# Substitutions in a minibinder against an archaeal DUF5615 protein

The binder covered a largely helical surface of an archaeal DUF5615 domain-containing protein, where a hydrophobic patch lay among charged side chains and loops with accessible backbone groups.

Target sequence: MECITIQHGEIRDNRTLDDLLKSGIEELFVVDLDSIRSGAPNLKLYGSLSKYFELIVMNYPYRVSDLIDTFVSGASRVVISNDITDRLIREYLSVSDQLVMKYANNTTCRVFSLLGGNMFLSNIEINMIYSTLYAYGVRIQSNTAITKRDSQKIIILDNFPAQEFQ

Starting minibinder, 78 residues: MNEKEEELIDEYADKFADIYMIVFDFSKEEGIEHFRKFVKRHKKMFDLEKLSKKKEKLKEALENLYKLRKELFEEEEE

Co-folded model of the target and the binder:
Amino acid sequence: MECITIQHGEIRDNRTLDDLLKSGIEELFVVDLDSIRSGAPNLKLYGSLSKYFELIVMNYPYRVSDLIDTFVSGASRVVISNDITDRLIREYLSVSDQLVMKYANNTTCRVFSLLGGNMFLSNIEINMIYSTLYAYGVRIQSNTAITKRDSQKIIILDNFPAQEFQ
Amino acid sequence: MNEKEEELIDEYADKFADIYMIVFDFSKEEGIEHFRKFVKRHKKMFDLEKLSKKKEKLKEALENLYKLRKELFEEEEE
């Protein structure tokens, strides 16, 4: 799965949109820096990209209305922060089962899992990821989902068994 | 889904498609399909026993997309 960054309403990657289209990818992981840093989601660009790709949008919504806007604009899944309240977790889960939480070994991720959240994103090194994978019974996605050369690694964990946190 | 639920989805698809055409440069048919995919992917959002509450949230989303459309028109007029 390929990963790109967007900022100031534009793709910030060495590849152009045309390059991504020619590559034949079907899924695109999008990191929206404007949303994460300033709460200003690039809804227009989500809609445009969703015409061509199944989108996983990492934009850390601040409230449920931002989450809904992201899905309406065309996102298939949304990556949410692991630094949010239990109330917000419940509110997000009441709206969608297509949520991915940024993984950390913390209470928030445990609450997300206990309330029915089953997808996590990890930026742990491959060796630590393999250890985490066995602990949570989850599937590793390929390193090609992490194309930024700043050594970030992104793993989407499906069907995370809540009992392994207990 | 019952006929009443399909009628509401058709109404919303038509409205969202008009916005999708302008904001995202979709055809009318692409906009309708885009909204129908959204409904299928996010079934929890369309718990029709609670549609009145979800209708208000969808109205808010439509208004946000309309603001983006207004901004685009102002830029094009230059």
């Amino acid at each position: 799965m390929e990963c790109i960054t967007i900022q100031h309403g534009e793709i910030r990657d060495n590849r152009t949109l045309d390059d991504l289209l020619k590559s034949g990818i079907e899924e695109l992981f999008v990191v929206d820096l404007d949303s994460i840093r300033s709460g200003a989601p690039n809804l227009k660009l989500y809609g445009s990209l969703s015409k061509y790709f199944e989108l996983i949008v990492m934009n850390y919504p601040y409230r449920v209305s931002d989450l809904i806007d992201t899905f309406v604009s065309g996102a298939s899944r949304v990556v949410i922060s692991n630094d949010i309240t239990d109330r917000l977790i419940r509110e997000y889960l009441s709206v969608s089962d297509q949520l991915v939480m940024k993984y950390a070994n913390n209470t928030t991720c445990r609450v997300f899992s206990l309330l029915g959240g089953n997808m996590f994103l990890s930026n742990i090194e491959i060796n630590m990821i393999y250890s985490t994978l066995y602990a949570y019974g989850v599937r590793i996605q390929s390193n090609t989902a992490i194309t930024k050369r700043d050594s970030q690694k992104i793993i989407i964990l499906d069907n995370f068994p809540a009992q392994e946190f207990q | 889904m019952n006929e009443k639920e399909e009628e509401l989805i058709d109404e919303y698809a038509d409205k969202f498609a008009d916005i999708y055409m302008i904001v995202f440069d979709f055809s009318k048919e692409e906009g309708i399909e885009h909204f129908r995919k959204f409904v299928k992917r996010h079934k929890k959002m369309f718990d029709l026993e609670k549609l009145s509450k979800k209708k208000e949230k969808l109205k808010e989303a439509l208004e946000n997309l309309y603001k983006l459309r207004k901004e685009l028109f102002e830029e094009e007029e230059e």

The binder's three helices gathered around target F71 and V72. Its contacts extended to target L43, K44 and K51 on one side, and to the loops bearing target S76, S96 and Q98 on the other. All structures and outcomes described here were predicted by a structural model and remain experimentally unverified. Each trial was made on, and compared with, the best design so far, called the template.

## Trial 1: Y20F, K53M, E63K, Y66K

The substitutions Y20F, K53M, E63K and Y66K were together predicted to be advantageous. In binder helix 1, Y20 had hydrogen-bonded to the backbone of target V72. Lacking the hydroxyl, F20 packed against that valine, while binder H34 took up a bond to its backbone. This arrangement may have suited the hydrophobic patch, although the other substitutions, all in helix 3 and without steady target contacts, could also have contributed. The variant became the template.

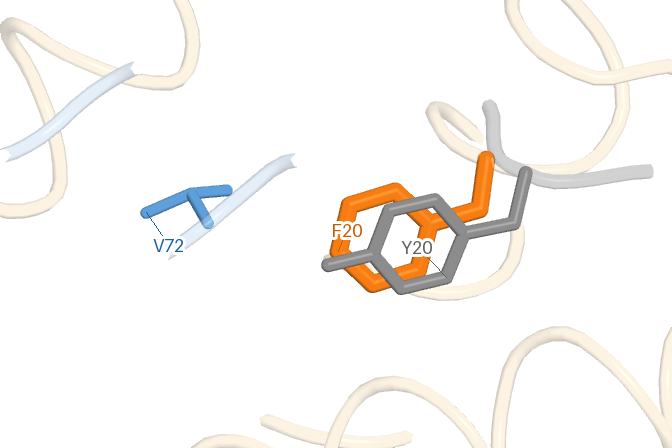
Y20F beside target V72, with the old side chain in gray, the new one in orange and the target in blue. Each close-up shows one of several predicted models, with close polar atoms joined by dashes; the text counts only contacts that most of the models share.

## Trial 2: D47S, K54F

With D47S and K54F, computed binding went up. Binder loop position 47 made no lasting contact before or after, and position 54 in helix 3 lost only a glancing touch on target S94. Among other shifts, binder H42 gained a hydrogen bond to target S96, and binder L65 met target L43. Any benefit was probably indirect. Both substitutions were carried forward.

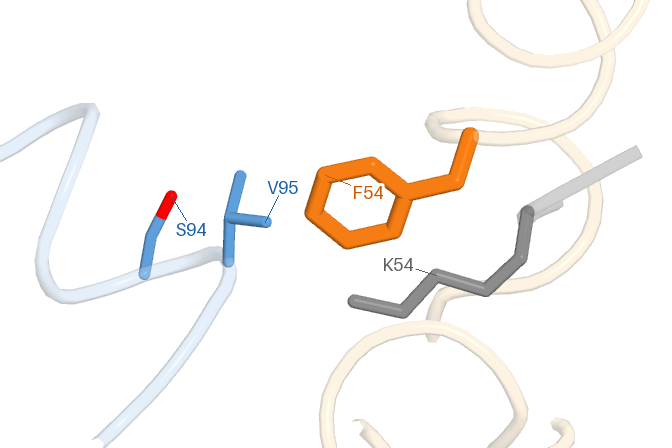
K54F with target S94 and V95.

## Trial 3: V23P, H42S, N64E, L72V

The variant carrying V23P, H42S, N64E and L72V greatly underperformed in silico. In the template, binder V23 and L72 lay against target K44, binder H42 against target F71 and Q98, and binder N64 bonded to target D69. The variant could not be placed reliably. Proline, lacking a backbone amide hydrogen, may have disturbed helix 1, but its effect was not isolated.

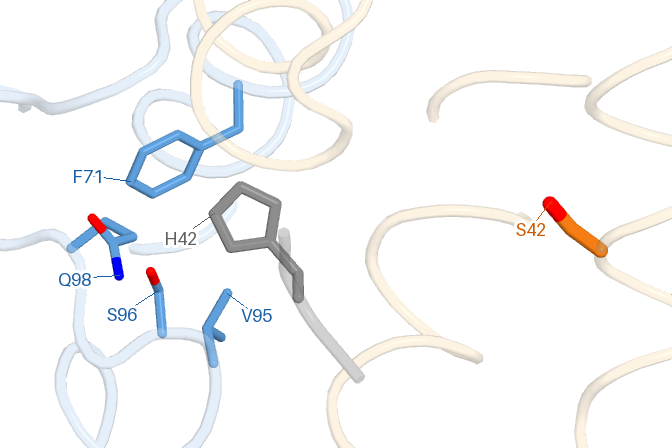
H42S, overlaid on the template's pose, with target F71, V95, S96 and Q98.

## Trial 4: E30Y, H34Y, E60N

Computed binding fell sharply with E30Y, H34Y and E60N. Binder E30 had formed a salt bridge with target K51, while binder H34 bonded to the backbone of target V72 and S73, and binder E60 to target S65. No dependable complex emerged. The tyrosines removed a complementary charge from helix 2 and may have been too bulky for its polar contacts.

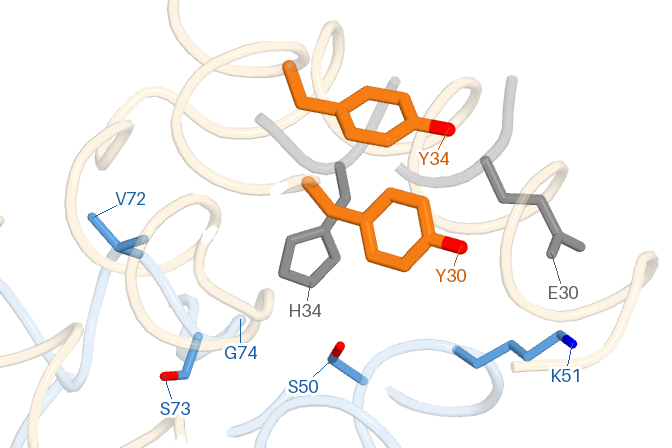
H34Y and E30Y, overlaid on the template's pose, near target K51, V72 and S73.

## Trial 5: F38Q, H42Q, N64A

Together, F38Q, H42Q and N64A were predicted to be severely damaging. In binder helix 2, F38 had covered target F71 and V72, whereas Q38 bonded to the backbone of target F71 and A75. Binder Q42 kept the histidine's partners, but A64 lost the hydrogen bond to target D69. New polar contacts apparently could not make up for the lost aromatic packing and the missing bond.

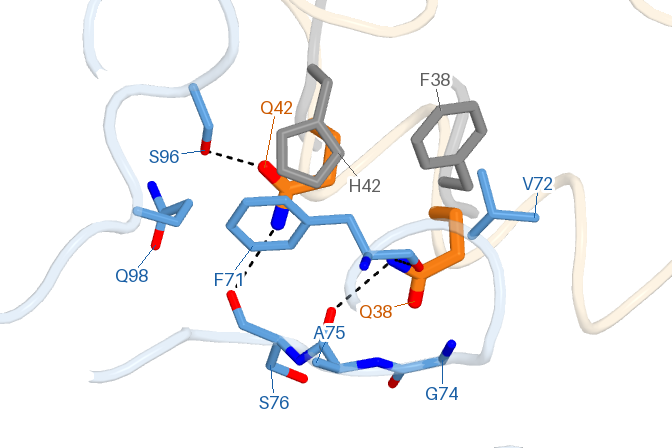
H42Q and F38Q with target F71, V72, A75, S76, S96 and Q98.

## Trial 6: V23L, F38L, H42Y, F54Y

Combining V23L, F38L, H42Y and F54Y drove computed binding far down, and the binder's position became uncertain. Binder F38 and H42 had both touched target F71. Replacing one ring with a branched side chain while enlarging the other may have spoiled the fit, even though position 38 remained hydrophobic.

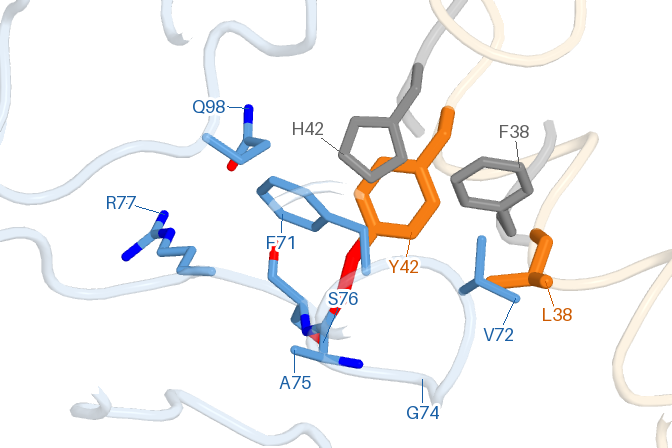
H42Y and F38L near target F71, V72, S76 and Q98.

## Trial 7: F24Y, K57E, N64H

In silico, the design with F24Y, K57E and N64H underperformed by a wide margin. Binder Y24 retained the packing on target K44, G47 and S73 and added a hydrogen bond to that serine, while binder H64 still bonded to target D69. In helix 3, however, binder E57 lost the lysine's contacts with target V64 and I68. Glutamate offers less hydrocarbon for such packing, which may have mattered, as may the withdrawal of binder V23 from target K44.

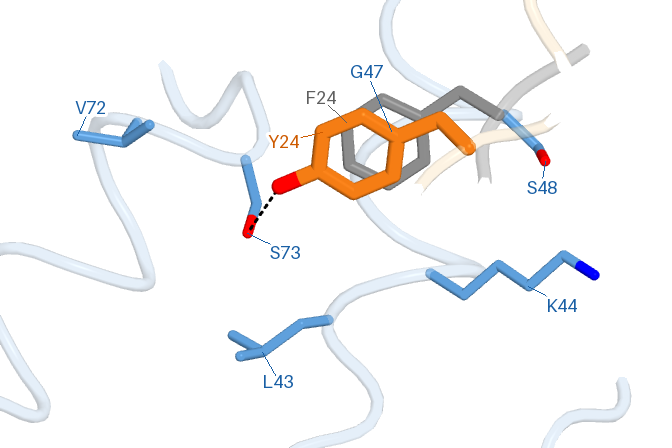
F24Y among target L43, K44, G47 and S73.

## Trial 8: F16I, L72Y

The pair F16I and L72Y was predicted to be highly damaging. Binder F16 had reached target V72 from helix 1, and binder L72 had reached target K44 from helix 3. Neither replacement held a steady contact, and other contacts were lost across the interface. Isoleucine may have been too short to stand in for the ring, although the two effects were not separated.

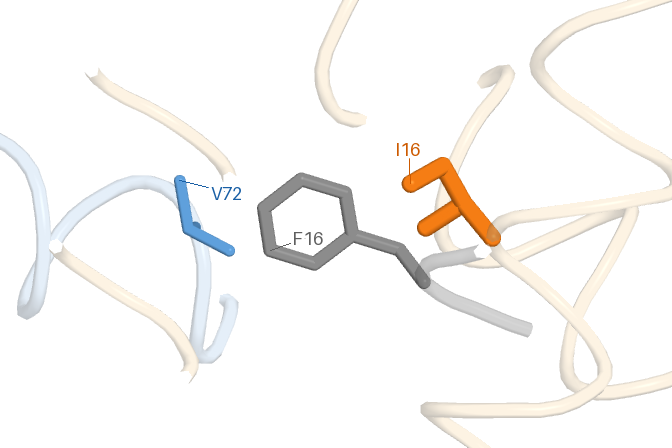
F16I beside target V72.

## Trial 9: F38K, E60T

After F38K and E60T, computed binding dropped steeply, leaving no trustworthy bound arrangement. Lysine put a charge where binder F38 had rested on target F71 and V72, a site where it would probably be costly to bury. Threonine may also have been too short to keep the bond from binder position 60 to target S65.

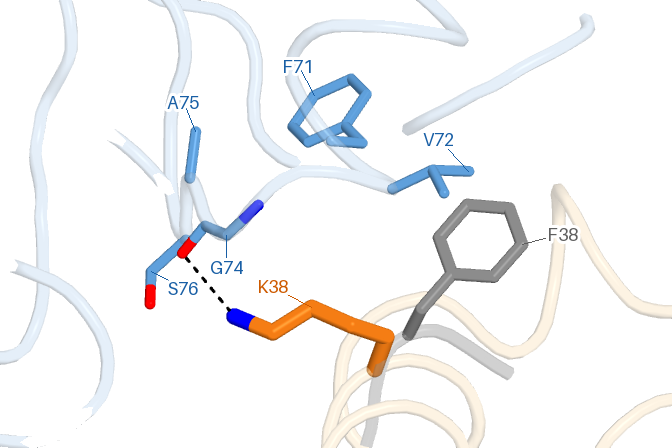
F38K with target F71, V72, G74, A75 and S76.

## Trial 10: D25E, L65F

A variant with D25E and L65F underperformed badly in silico, and its placement was unresolved. Binder loop residue D25 had only grazed target K51, while binder L65 packed against target L43. A rigid ring may have crowded this leucine pairing, but no reliable new contacts were available to support that reading.

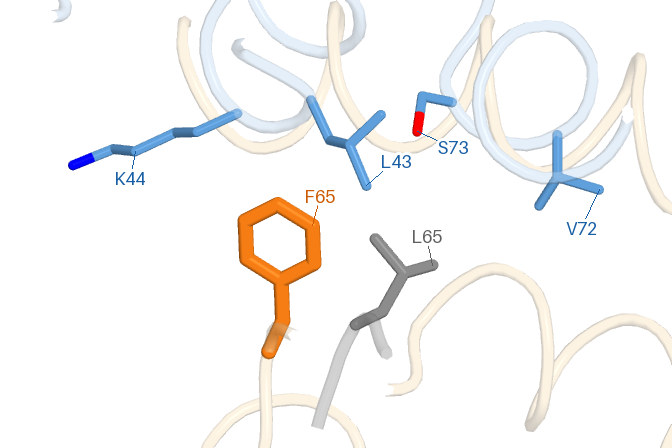
L65F, overlaid on the template's pose, with target L43, K44, V72 and S73.

## Trial 11: E30P, F38H, A61V, L72F

The set E30P, F38H, A61V and L72F was predicted to be very damaging, and gave no convincing complex. Proline removed the charge that paired with target K51 and probably strained binder helix 2. Histidine made the ring facing target F71 and V72 more polar, and the other substitutions added bulk to helix 3. Any of these could have contributed.

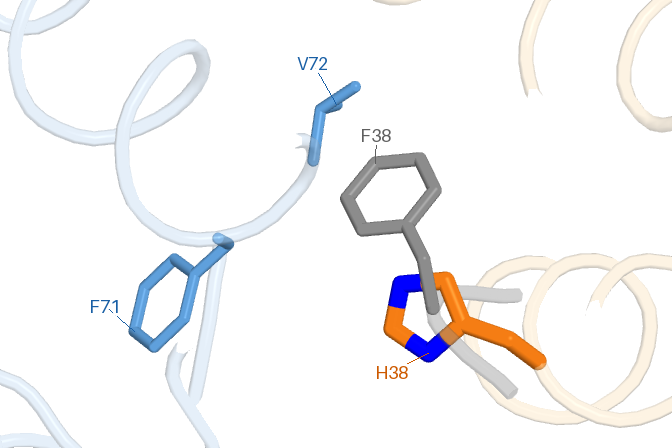
F38H, overlaid on the template's pose, with target F71 and V72.

## Trial 12: V23E, F24Y, F38Y

Computed binding went down markedly with V23E, F24Y and F38Y, and the model could not settle the binder's position. Binder V23 and F24 had both leaned on target K44, and binder F38 on the central patch. Each substitution added oxygen to a nonpolar contact, plausibly raising the cost of excluding water.

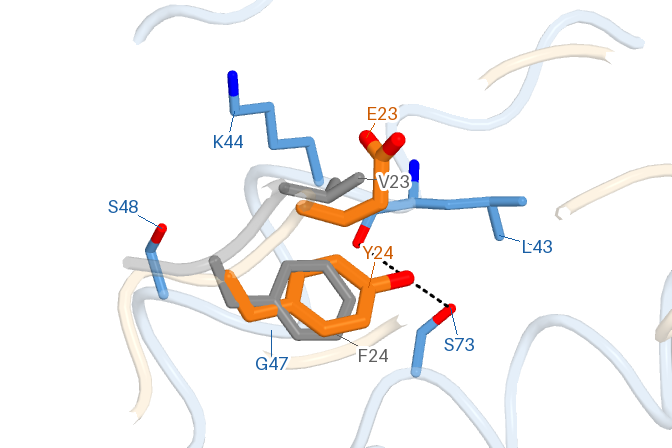
F24Y and V23E near target K44, G47 and S73.

## Trial 13: F16V, F26R, R41M, K57E

Introducing F16V, F26R, R41M and K57E was predicted to be strongly damaging. No reliable structure of the complex resulted. Methionine could not reproduce the salt bridge from binder R41 to target E54, and arginine at binder position 26 may have repelled target K51. The other substitutions shortened side chains that had reached target V72 and I68, so several causes were possible.

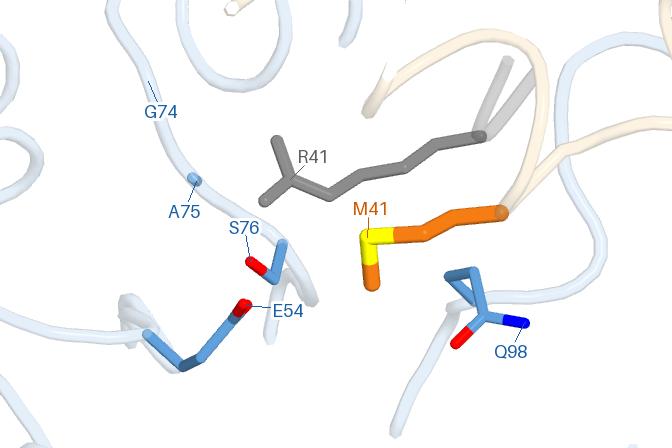
R41M with target E54, G74, A75, S76 and Q98.

## Trial 14: F24P, R41Q, L65G

With F24P, R41Q and L65G, the design underperformed in silico. Binder P24 kept target K44 but lost G47 and S73, and binder G65 no longer reached target L43. Binder Q41 preserved the hydrogen bond to target S76 without the salt bridge to target E54. The binder shifted, bringing its L8 onto target V95 and its E11 and Y12 onto target I68, which apparently did not repay the losses.

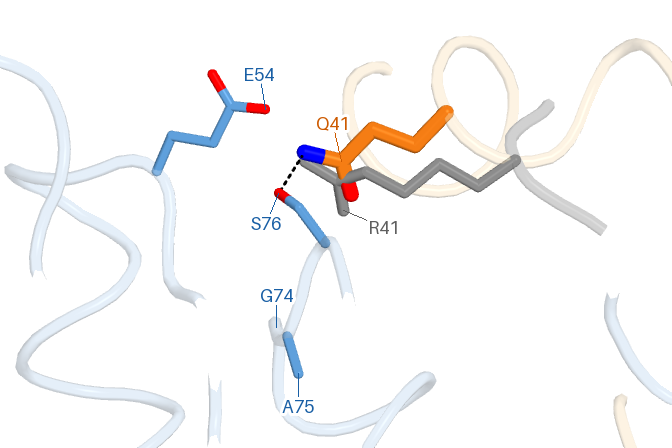
R41Q with target E54, G74, A75 and S76.

## Trial 15: H42N, F54Q, L72A

The substitutions H42N, F54Q and L72A, made on the template from trial 2, sent computed binding sharply up. Binder loop residue N42 kept target F71 but gave up S96 and Q98. Binder A72 lost target K44, and binder position 54 remained out of contact. Meanwhile, binder R41 regained a backbone bond to target G74, and binder K44 met target D97.

The contacts did not readily explain so large a gain. A smaller residue at 42 may have let its neighbors settle, and glutamine may have suited an exposed position better than phenylalanine. All three substitutions entered the template.

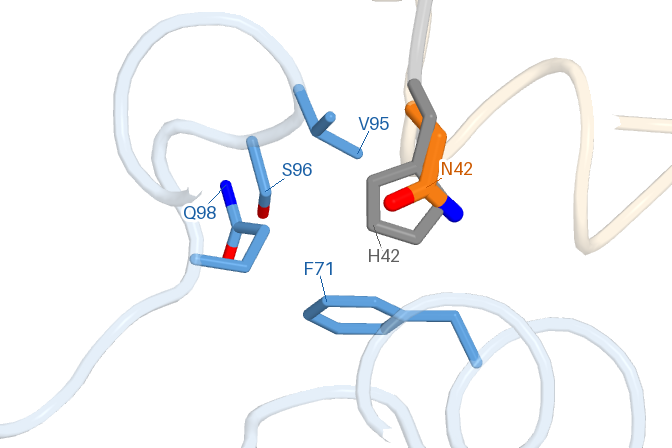
H42N with target F71, V95, S96 and Q98.

## Trial 16: F20Y, L65I, L68M

F20Y, L65I and L68M were jointly predicted to be severely damaging. Binder Y20 again bonded to the backbone of target V72 and binder H34 lost its own bond there, reversing the exchange in trial 1. Binder I65 left target L43 and only brushed V72, while binder M68 touched target L43 and K44. The result was consistent with a preference for phenylalanine at 20, but the altered helix 3 packing could equally have been responsible.

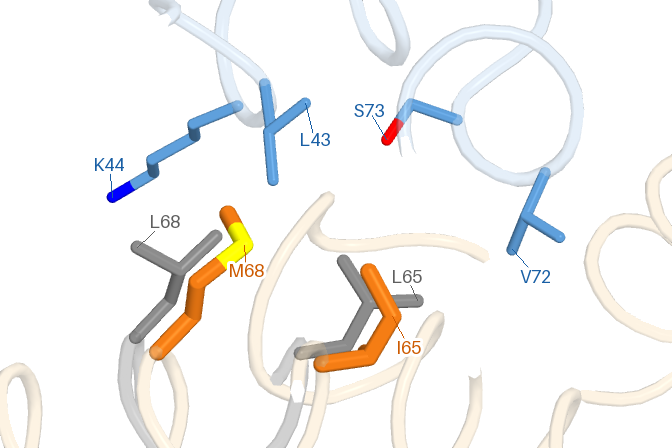
L68M and L65I with target L43, K44, V72 and S73.

## Trial 17: R41F, L68I

Computed binding fell far below the template's with R41F and L68I. Binder I68 still touched target L43. Binder F41 rested on target S76 but lost the salt bridge to target E54 and the hydrogen bonds to target G74 and S76. Losing these interactions, which a nonpolar ring cannot supply, was the likelier cause.

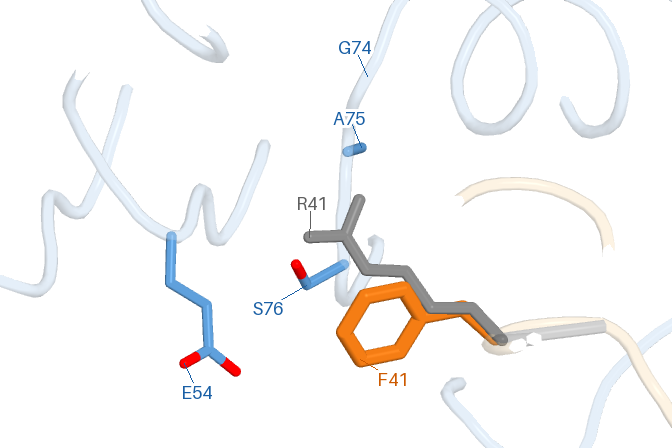
R41F with target E54, G74, A75 and S76.

## The final design and the target's preferences

The best design came from trial 15 and greatly outperformed the start in silico. It carried Y20F, H42N, D47S, K53M, K54Q, E63K, Y66K and L72A.

Final sequence: MNEKEEELIDEYADKFADIFMIVFDFSKEEGIEHFRKFVKRNKKMFSLEKLSMQKEKLKEALKNLKKLRKEAFEEEEE

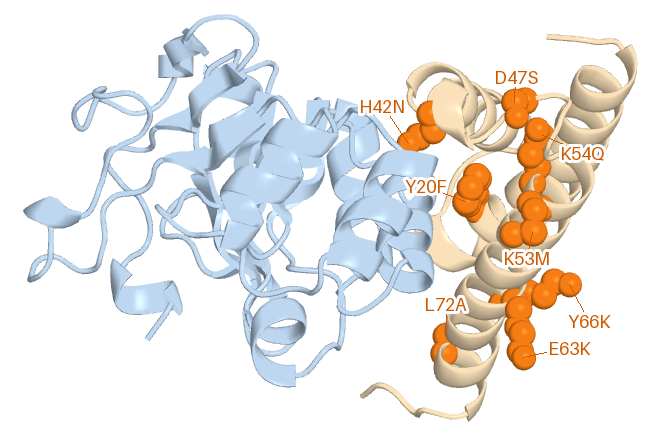
The final complex, with the target in pale blue, the binder in pale orange and side chains that differ from the start as orange spheres.

The predictions favored a nonpolar center: phenylalanines at binder positions 16, 20 and 38 around target V72, with F38 also covering target F71. Beside it, they favored binder V23 and F24 against target K44, and leucines at binder positions 65 and 68 against target L43. The preferred polar contacts paired binder E30 with target K51, binder H34 with the backbone of target V72 and S73, binder R41 with target E54, G74 and S76, and binder N64 with target D69.

Asparagine at binder position 42 and alanine at 72 accompanied the largest gain, so more contact was not always better. The predictions disfavored variants that shrank the central phenylalanines or made them polar, put proline in a helix, or removed either salt bridge. Because substitutions always came in groups, each preference at a single position remained an inference.